Editing a minibinder against a DUF2147 domain-containing protein

The target is a DUF2147 domain-containing protein from Bacteroidota, possibly a single domain of it.

Target sequence: MKYLILISGNLLKSFLAFSMLFLLFSSSEAFSQDANGIVGVWLIQDNDAKVEIFEKAGKYYGKIAWMKYPKDDNGNDKVDDMNPDPKLRSRKKQGLVIMTGFVYNESSKEWVDGTIYDSKSGKTYDGYMKLEDDGSLYMKGYIMGMRFLGRSNIWTRAENE

Starting binder: DKEKQREKFKKEMKKALESYEKGGGDIKDLIKEIEKIGKKYDKYLTFRYKKQVDNFLEELRSQ

Here is the predicted structure of the unmutated complex.
Amino acid sequence: MKYLILISGNLLKSFLAFSMLFLLFSSSEAFSQDANGIVGVWLIQDNDAKVEIFEKAGKYYGKIAWMKYPKDDNGNDKVDDMNPDPKLRSRKKQGLVIMTGFVYNESSKEWVDGTIYDSKSGKTYDGYMKLEDDGSLYMKGYIMGMRFLGRSNIWTRAENE
Amino acid sequence: DKEKQREKFKKEMKKALESYEKGGGDIKDLIKEIEKIGKKYDKYLTFRYKKQVDNFLEELRSQ
Repeated sequence: MKYLILISGNLLKSFLAFSMLFLLFSSSEAFSQDANGIVGVWLIQDNDAKVEIFEKAGKYYGKIAWMKYPKDDNGNDKVDDMNPDPKLRSRKKQGLVIMTGFVYNESSKEWVDGTIYDSKSGKTYDGYMKLEDDGSLYMKGYIMGMRFLGRSNIWTRAENE
Repeated sequence: DKEKQREKFKKEMKKALESYEKGGGDIKDLIKEIEKIGKKYDKYLTFRYKKQVDNFLEELRSQ
């Protein structure tokens, strides 16, 4: 005596709908995390400052979040005294936005078209960044739009304290 | 347009620097070539790029 077991087509339809919904969620999460991969606090290569990278209106910025030596030799707060604009020279280096306007390029996996301000010299550079496989941040400041005329640094992820 | 001329500027600068490195060249010849390229493209460069050319030349002259 043989029994036929009917398998409901509703289980198959539910499985396909679940798979399509999972693919949509996966795509959205991957895109958002890729672009925001640099957000957070970074210890600069010389270990004397931390930069907080943040997103605003689809662009990426960085501010000096911490300095090992926030005071000058006279006990005063270090200020932006090398800035080419005299009106800006009295502002503190602590909290200064030094990275401006970076945009994520999905094809190259780089944050590009931004600028880097060096408060020690008062000079502004073009810049780009990429995440290394070990989770460190490669960044390069360059001049005259030519990436080979520049200096690269490696920053490591840090806690904000 | 300005973007096309800036790309030509970058190409000429790269060529000048590569020629200097290959030839074991005279830094005075490099300075003259960069001065020439800077003048040729002056009206297409941003203020920041013009200042960067001037600063680069000053650094080379201090060698």

All structures here are predicted, and every outcome rests on a computed score for the interface, not on a measurement.

Q: In round 1, how do F9Y in binder helix 1 and Y49H in helix 3 affect the starting design?

A: The variant underperforms in silico, so the starting design remains the template, the best design so far. Where F9 lies against target M144, Y9 forms a hydrogen bond to that residue's backbone. H49 keeps the tyrosine's hydrogen bond to target D126 but loses the one to the G145 backbone, and binder K10 also leaves G145. A looser hold on this target loop may be the cost.

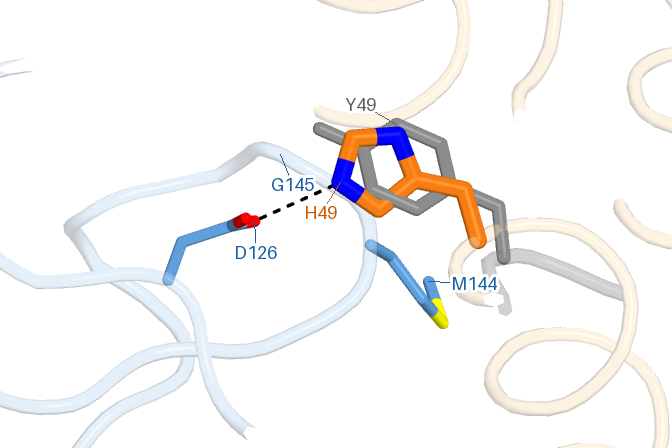
Y49H is shown with the old side chain gray, the new one orange, and target D126, M144 and G145 blue. Dashes in these pictures mark polar contacts in a single prediction; the description keeps to bonds found in a majority of the models.

Q: What happens with K14L in helix 1 and F56W in helix 3?

A: The pair is far inferior by the score. In the template, K14 rests on target F148, and F56 covers target M144 and L149. Tryptophan may be too bulky there, but the variant cannot be placed reliably, and neither edit can be singled out.

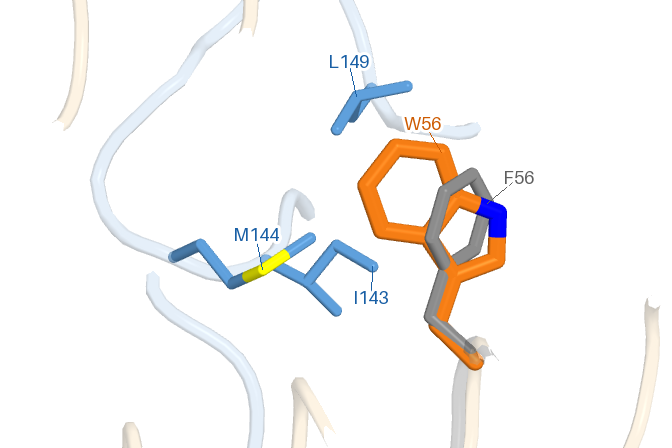
F56W is overlaid on the template's pose beside target I143, M144 and L149.

Q: How does helix 3 respond to Q52R and F56E?

A: This variant underperforms badly in silico, and its position on the target is uncertain. The template's Q52 touches target I143 and hydrogen-bonds to the backbone of T124 and M144. Arginine may be too long for that bridge, while E56 would put a charge against the nonpolar target M144 and L149.

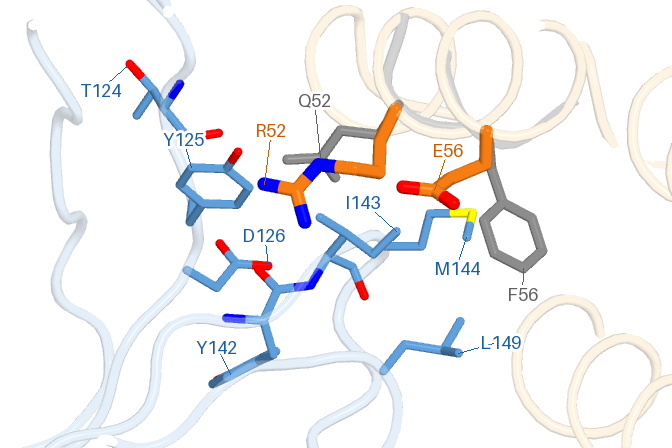
Q52R and F56E are laid onto the template's pose near target T124, I143, M144 and L149.

Q: What comes of K14M and L17I in helix 1, with Q52N and V53A in helix 3?

A: By the score it is far inferior, and no dependable binding mode emerges. Isoleucine reshapes the side chain that meets target F148 and L149. Asparagine may be too short for the backbone bonds of Q52, and alanine offers target M144 less surface than valine does.

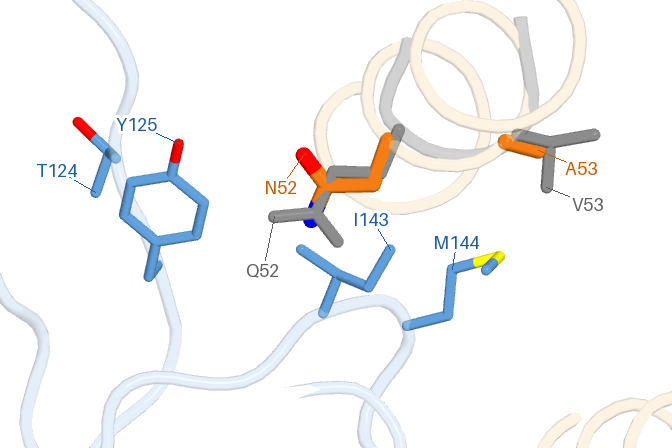
Q52N and V53A are superimposed on the template's pose with target T124, I143 and M144.

Q: How do F9M, M13Q and Y49W fare in round 5?

A: Together they underperform by a wide margin in silico. The original residues, spread over helices 1 and 3, all touch target M144, and M13 also meets target M146. Changing them at once, with a polar glutamine among the replacements, may disrupt this nonpolar cluster, though the new contacts are too uncertain to read.

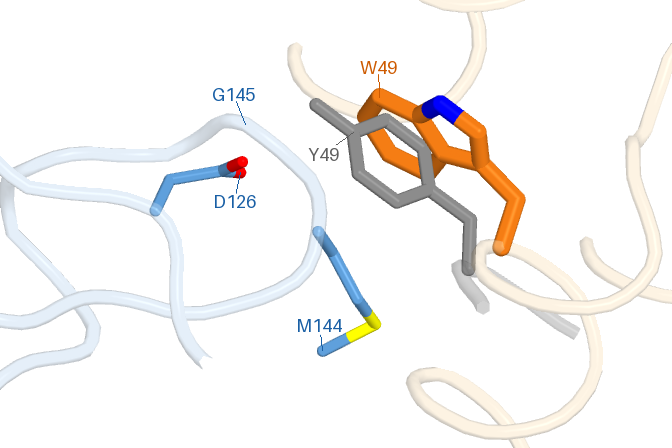
Y49W is overlaid on the template's pose next to target D126, M144 and G145.

Q: What does V53L, in helix 3, do alone?

A: It outperforms the template in silico and is carried forward. Both valine and leucine contact target M144, but leucine reaches farther and probably fills the space beside the methionine better. Binder Y49 loses its hydrogen bond and packing with target D126, which suggests that this contact is dispensable.

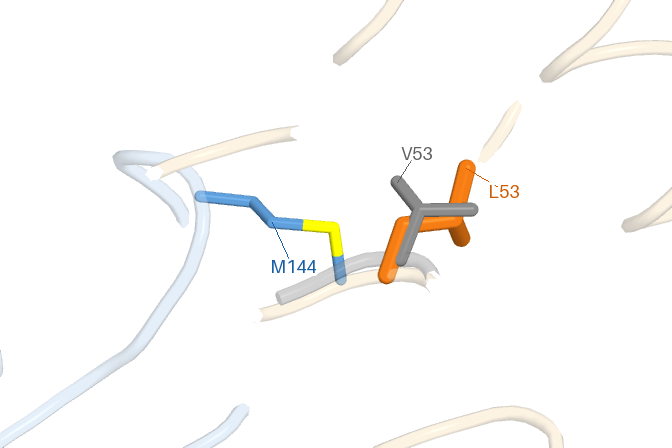
V53L is shown beside target M144.

Q: What follows from D1S at the binder's N-terminus, plus N55H and E59D in helix 3?

A: The result is superior by the score and becomes the template. Positions 1 and 59 have no lasting target contact before or after, and H55 only grazes target K123, as N55 does. The binder shifts, however: Y49 regains its bond to target D126 and settles against G145, while F56 leaves target I143. The edited residues' own contacts do not explain the gain.

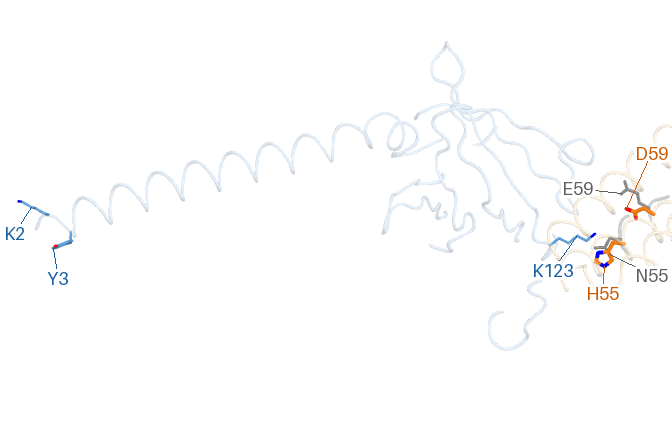
E59D and N55H are drawn with target K2, Y3 and K123.

Q: How do K10Q in helix 1 and T46S in a binder loop compare with that template?

A: They outperform it in silico, and both are kept. The binder shifts again, and Q10 preserves the lysine's contacts with target G145 and M146 while adding a hydrogen bond to the M144 backbone. An amide suits exposed loop backbone because it can both donate and accept hydrogen bonds. Position 46 makes no stable contact either way, so Q10 is the likelier contributor, although it is not tested alone.

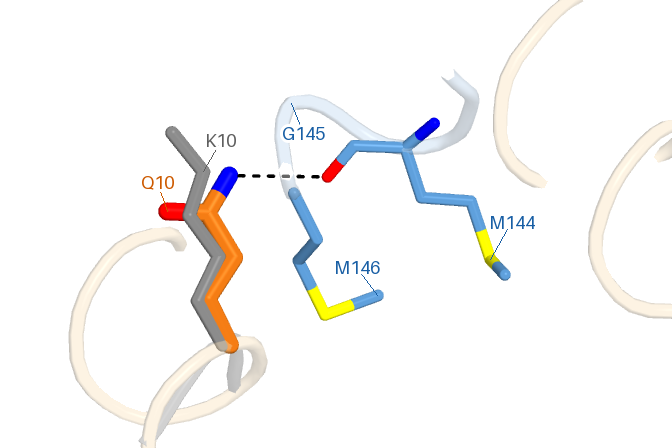
K10Q appears with target M144, G145 and M146, the old binder laid onto the new pose.

Q: What is the effect of R6T and E21A in helix 1, with K51A and D54K in helix 3?

A: This set is superior by the score, and all four edits join the template. None of these positions holds a target contact, before or after, so the effect is presumably indirect. Binder R48 moves its packing from target T124 to T115, and Q52 gains a hydrogen bond to target D126 as Y49 lets go of it.

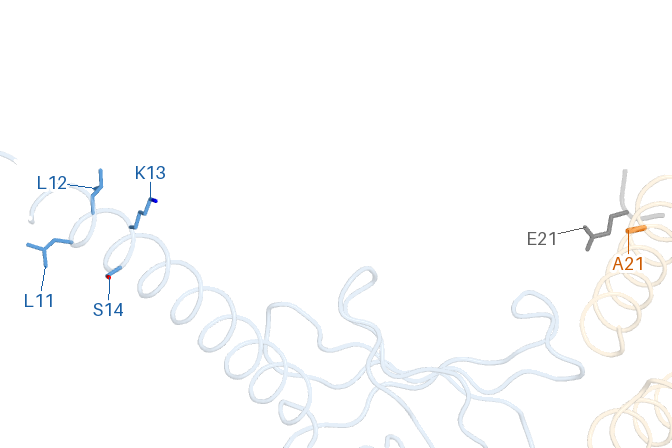
E21A is shown with target L11, L12, K13 and S14.

Q: In round 10, what happens when Q10K and L53V restore two starting residues?

A: The design underperforms sharply in silico. K10 touches target G145 but lacks the glutamine's M144 backbone bond and M146 contact. V53 still meets M144, with a smaller side chain, and binder Q52 loses its bond to target D126. This agrees with rounds 6 and 8, without showing how the loss is divided.

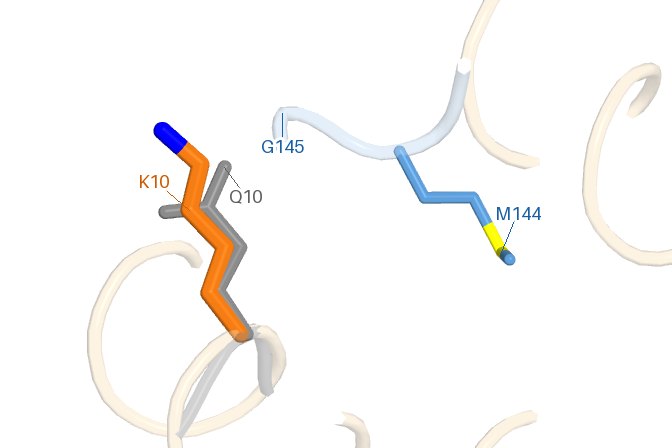
Q10K appears near target M144 and G145, with the old binder laid onto the new pose.

Q: What about K2R and S62Q, near opposite ends of the binder chain?

A: The variant is about level by the score, and the template stays. Neither position engages the target with its old or new residue, and both remain polar.

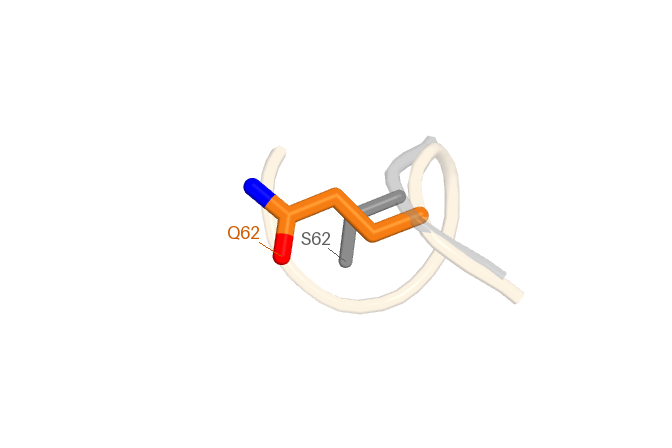
S62Q is shown with no target residue near enough to draw.

Q: How does K14R fare alongside R48D, Y49F and L53A in helix 3?

A: The combination is greatly inferior by the score. R14 still rests on target F148, but D48 gives up the arginine's contact with target T115 and its salt bridge to D126, which an aspartate would tend to repel. F49, lacking the hydroxyl, keeps target M144 but loses G145 and its backbone bond. A53 scarcely reaches M144, and binder Q52 no longer bonds to D126. Several of these losses probably add up.

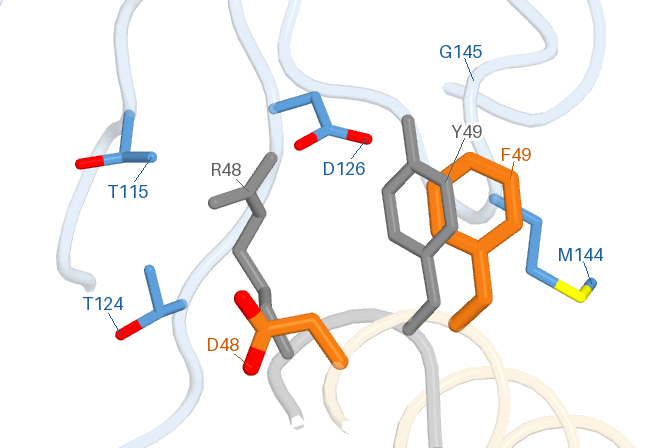
Y49F and R48D are drawn with target T115, D126, M144 and G145.

Q: What do two lysines, Q10K and Y49K, do to the template?

A: They underperform in silico. K10 lies against target G145 and M146, and K49 against M144, but the backbone hydrogen bonds made by Q10 and Y49 are gone. So is the bond from binder Q52 to target D126. Merely touching this loop seems a poor substitute for pairing with its backbone.

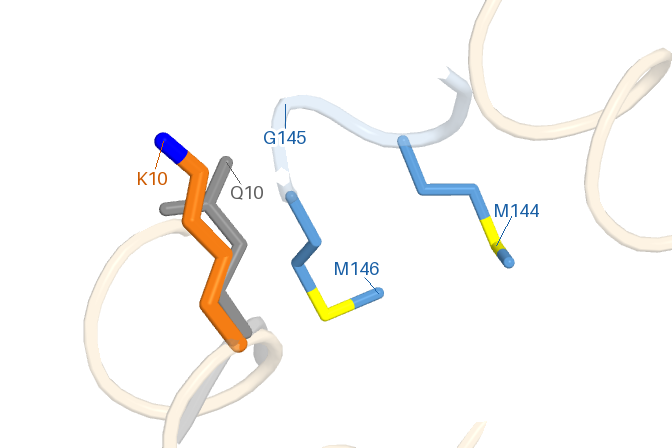
Q10K is shown beside target M144, G145 and M146.

Q: Where do M13W, R48K, Y49Q and L53W leave the design in round 14?

A: It is far inferior by the score, with no trustworthy placement. In the template, M13 meets target M146 and L53 meets target M144, and tryptophans may crowd both methionines. K48 keeps a positive charge but lacks arginine's broad hydrogen-bonding tip, while Q49 removes the ring that lies over target M144 and G145.

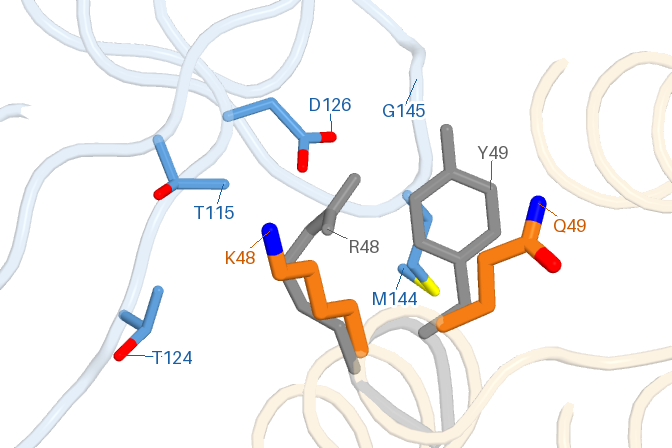
R48K and Y49Q are overlaid on the template's pose near target T115, D126, M144 and G145.

Q: What results from Q52E and H55A, a turn apart in helix 3?

A: In silico, the pair underperforms heavily. E52 keeps target I143 and the M144 backbone bond but loses the bonds to T124 and D126. That fits the chemistry, since glutamate lacks glutamine's hydrogen bond donor and brings a negative charge near D126. A55 also loses the histidine's contact with target K123, and binder R48 leaves target T115, so Q52E may not be the whole cause.

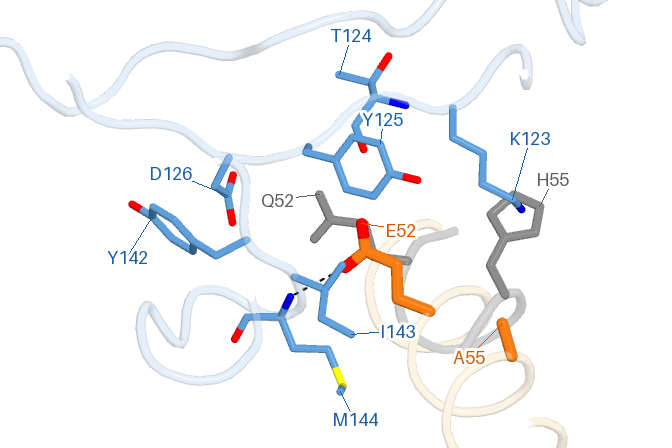
Q52E and H55A are drawn with target K123, T124, D126, I143 and M144.

Q: How does Y49W behave on its own?

A: It performs about equally in silico, and the template keeps Y49. Tryptophan still covers target M144 and G145, trading the G145 backbone bond for a hydrogen bond to D126. Another large ring with a donor thus seems acceptable. This hints that Y49W alone does not account for round 5, although the template differs.

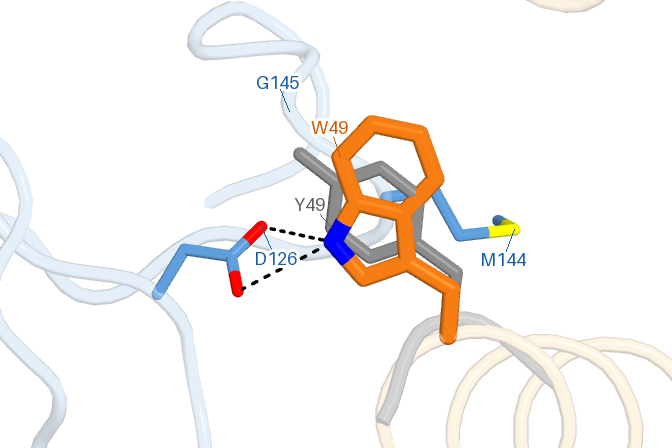
Y49W appears with target D126, M144 and G145, the old binder laid onto the new pose.

Q: What happens when F9L and Q10M accompany R48Q and Q52R?

A: The variant is far inferior by the score, and its arrangement on the target is unresolved. L9 removes a ring from beside target M144, and M10 lacks the amide that bonds to its backbone. Q48 cannot form a salt bridge with target D126, and the positive charge at 52 does not rescue the set.

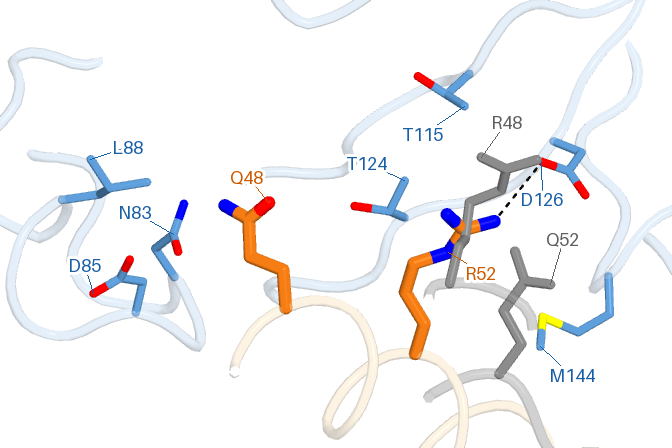
Q52R and R48Q are shown with target residues including T115, T124, D126 and M144.

Q: How do L17Q, Y49I, Q52V and L53M fare together?

A: They underperform severely in silico and yield no reliable complex. Q17 brings a polar group to the position facing target F148 and L149. Conversely, I49 and V52 remove side chains that hydrogen-bond to the target's backbone. Either mismatch could matter, and the effect of M53 beside target M144 cannot be separated from them.

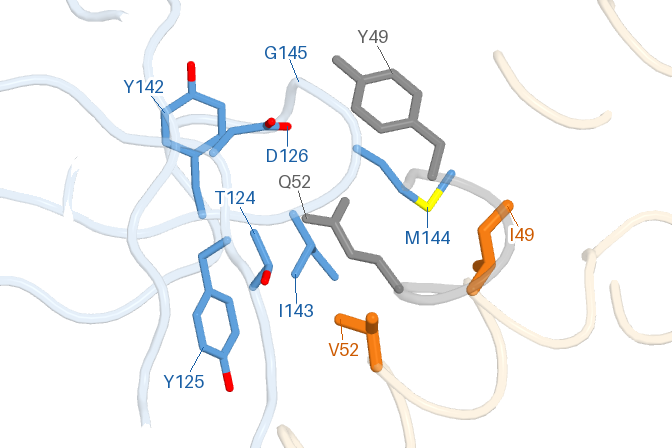
Q52V and Y49I are laid onto the template's pose near target T124, D126, I143, M144 and G145.

The best design is the template from round 9, which is far superior to the start by the score and has a confidently predicted interface. It carries D1S, R6T, K10Q, E21A, T46S, K51A, V53L, D54K, N55H and E59D.

Final binder: SKEKQTEKFQKEMKKALESYAKGGGDIKDLIKEIEKIGKKYDKYLSFRYKAQLKHFLEDLRSQ

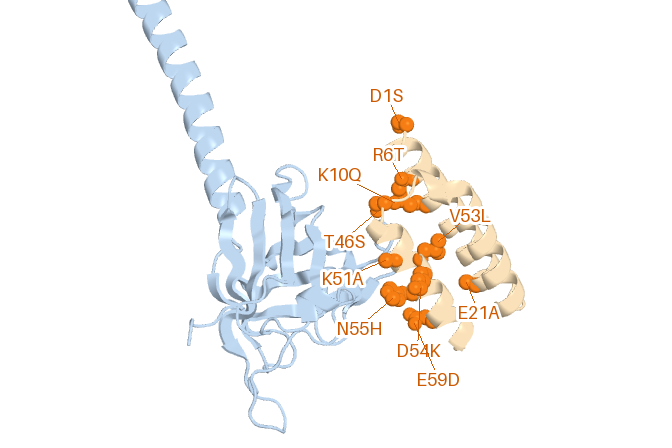
The final complex shows the target in pale blue and the binder in pale orange, with side chains that differ from the start as orange spheres.

The predictions favor a binder whose helices 1 and 3 present a nonpolar surface to the target loop from I143 to L149. Binder F9, L53 and F56 gather around target M144, M13 meets target M146, and K14 and L17 cover target F148, with L17 and F56 also reaching L149. The clearest single preference is leucine over valine at 53.

They also favor precisely placed polar groups: glutamine at 10 for the target's M144 backbone, glutamine at 52 for D126 and the T124 and M144 backbone, and arginine at 48 for a salt bridge to D126. Position 49 accepts tyrosine or tryptophan, and H55 adds a contact with target K123.

The predictions disfavor acidic residues at 48 and 52, lysine in place of Q10, polar residues at 13, 17 and 56, alanine at 53, and tryptophan at 13, 53 or 56. Those warnings all come from combined edits, so each is an inference about its position.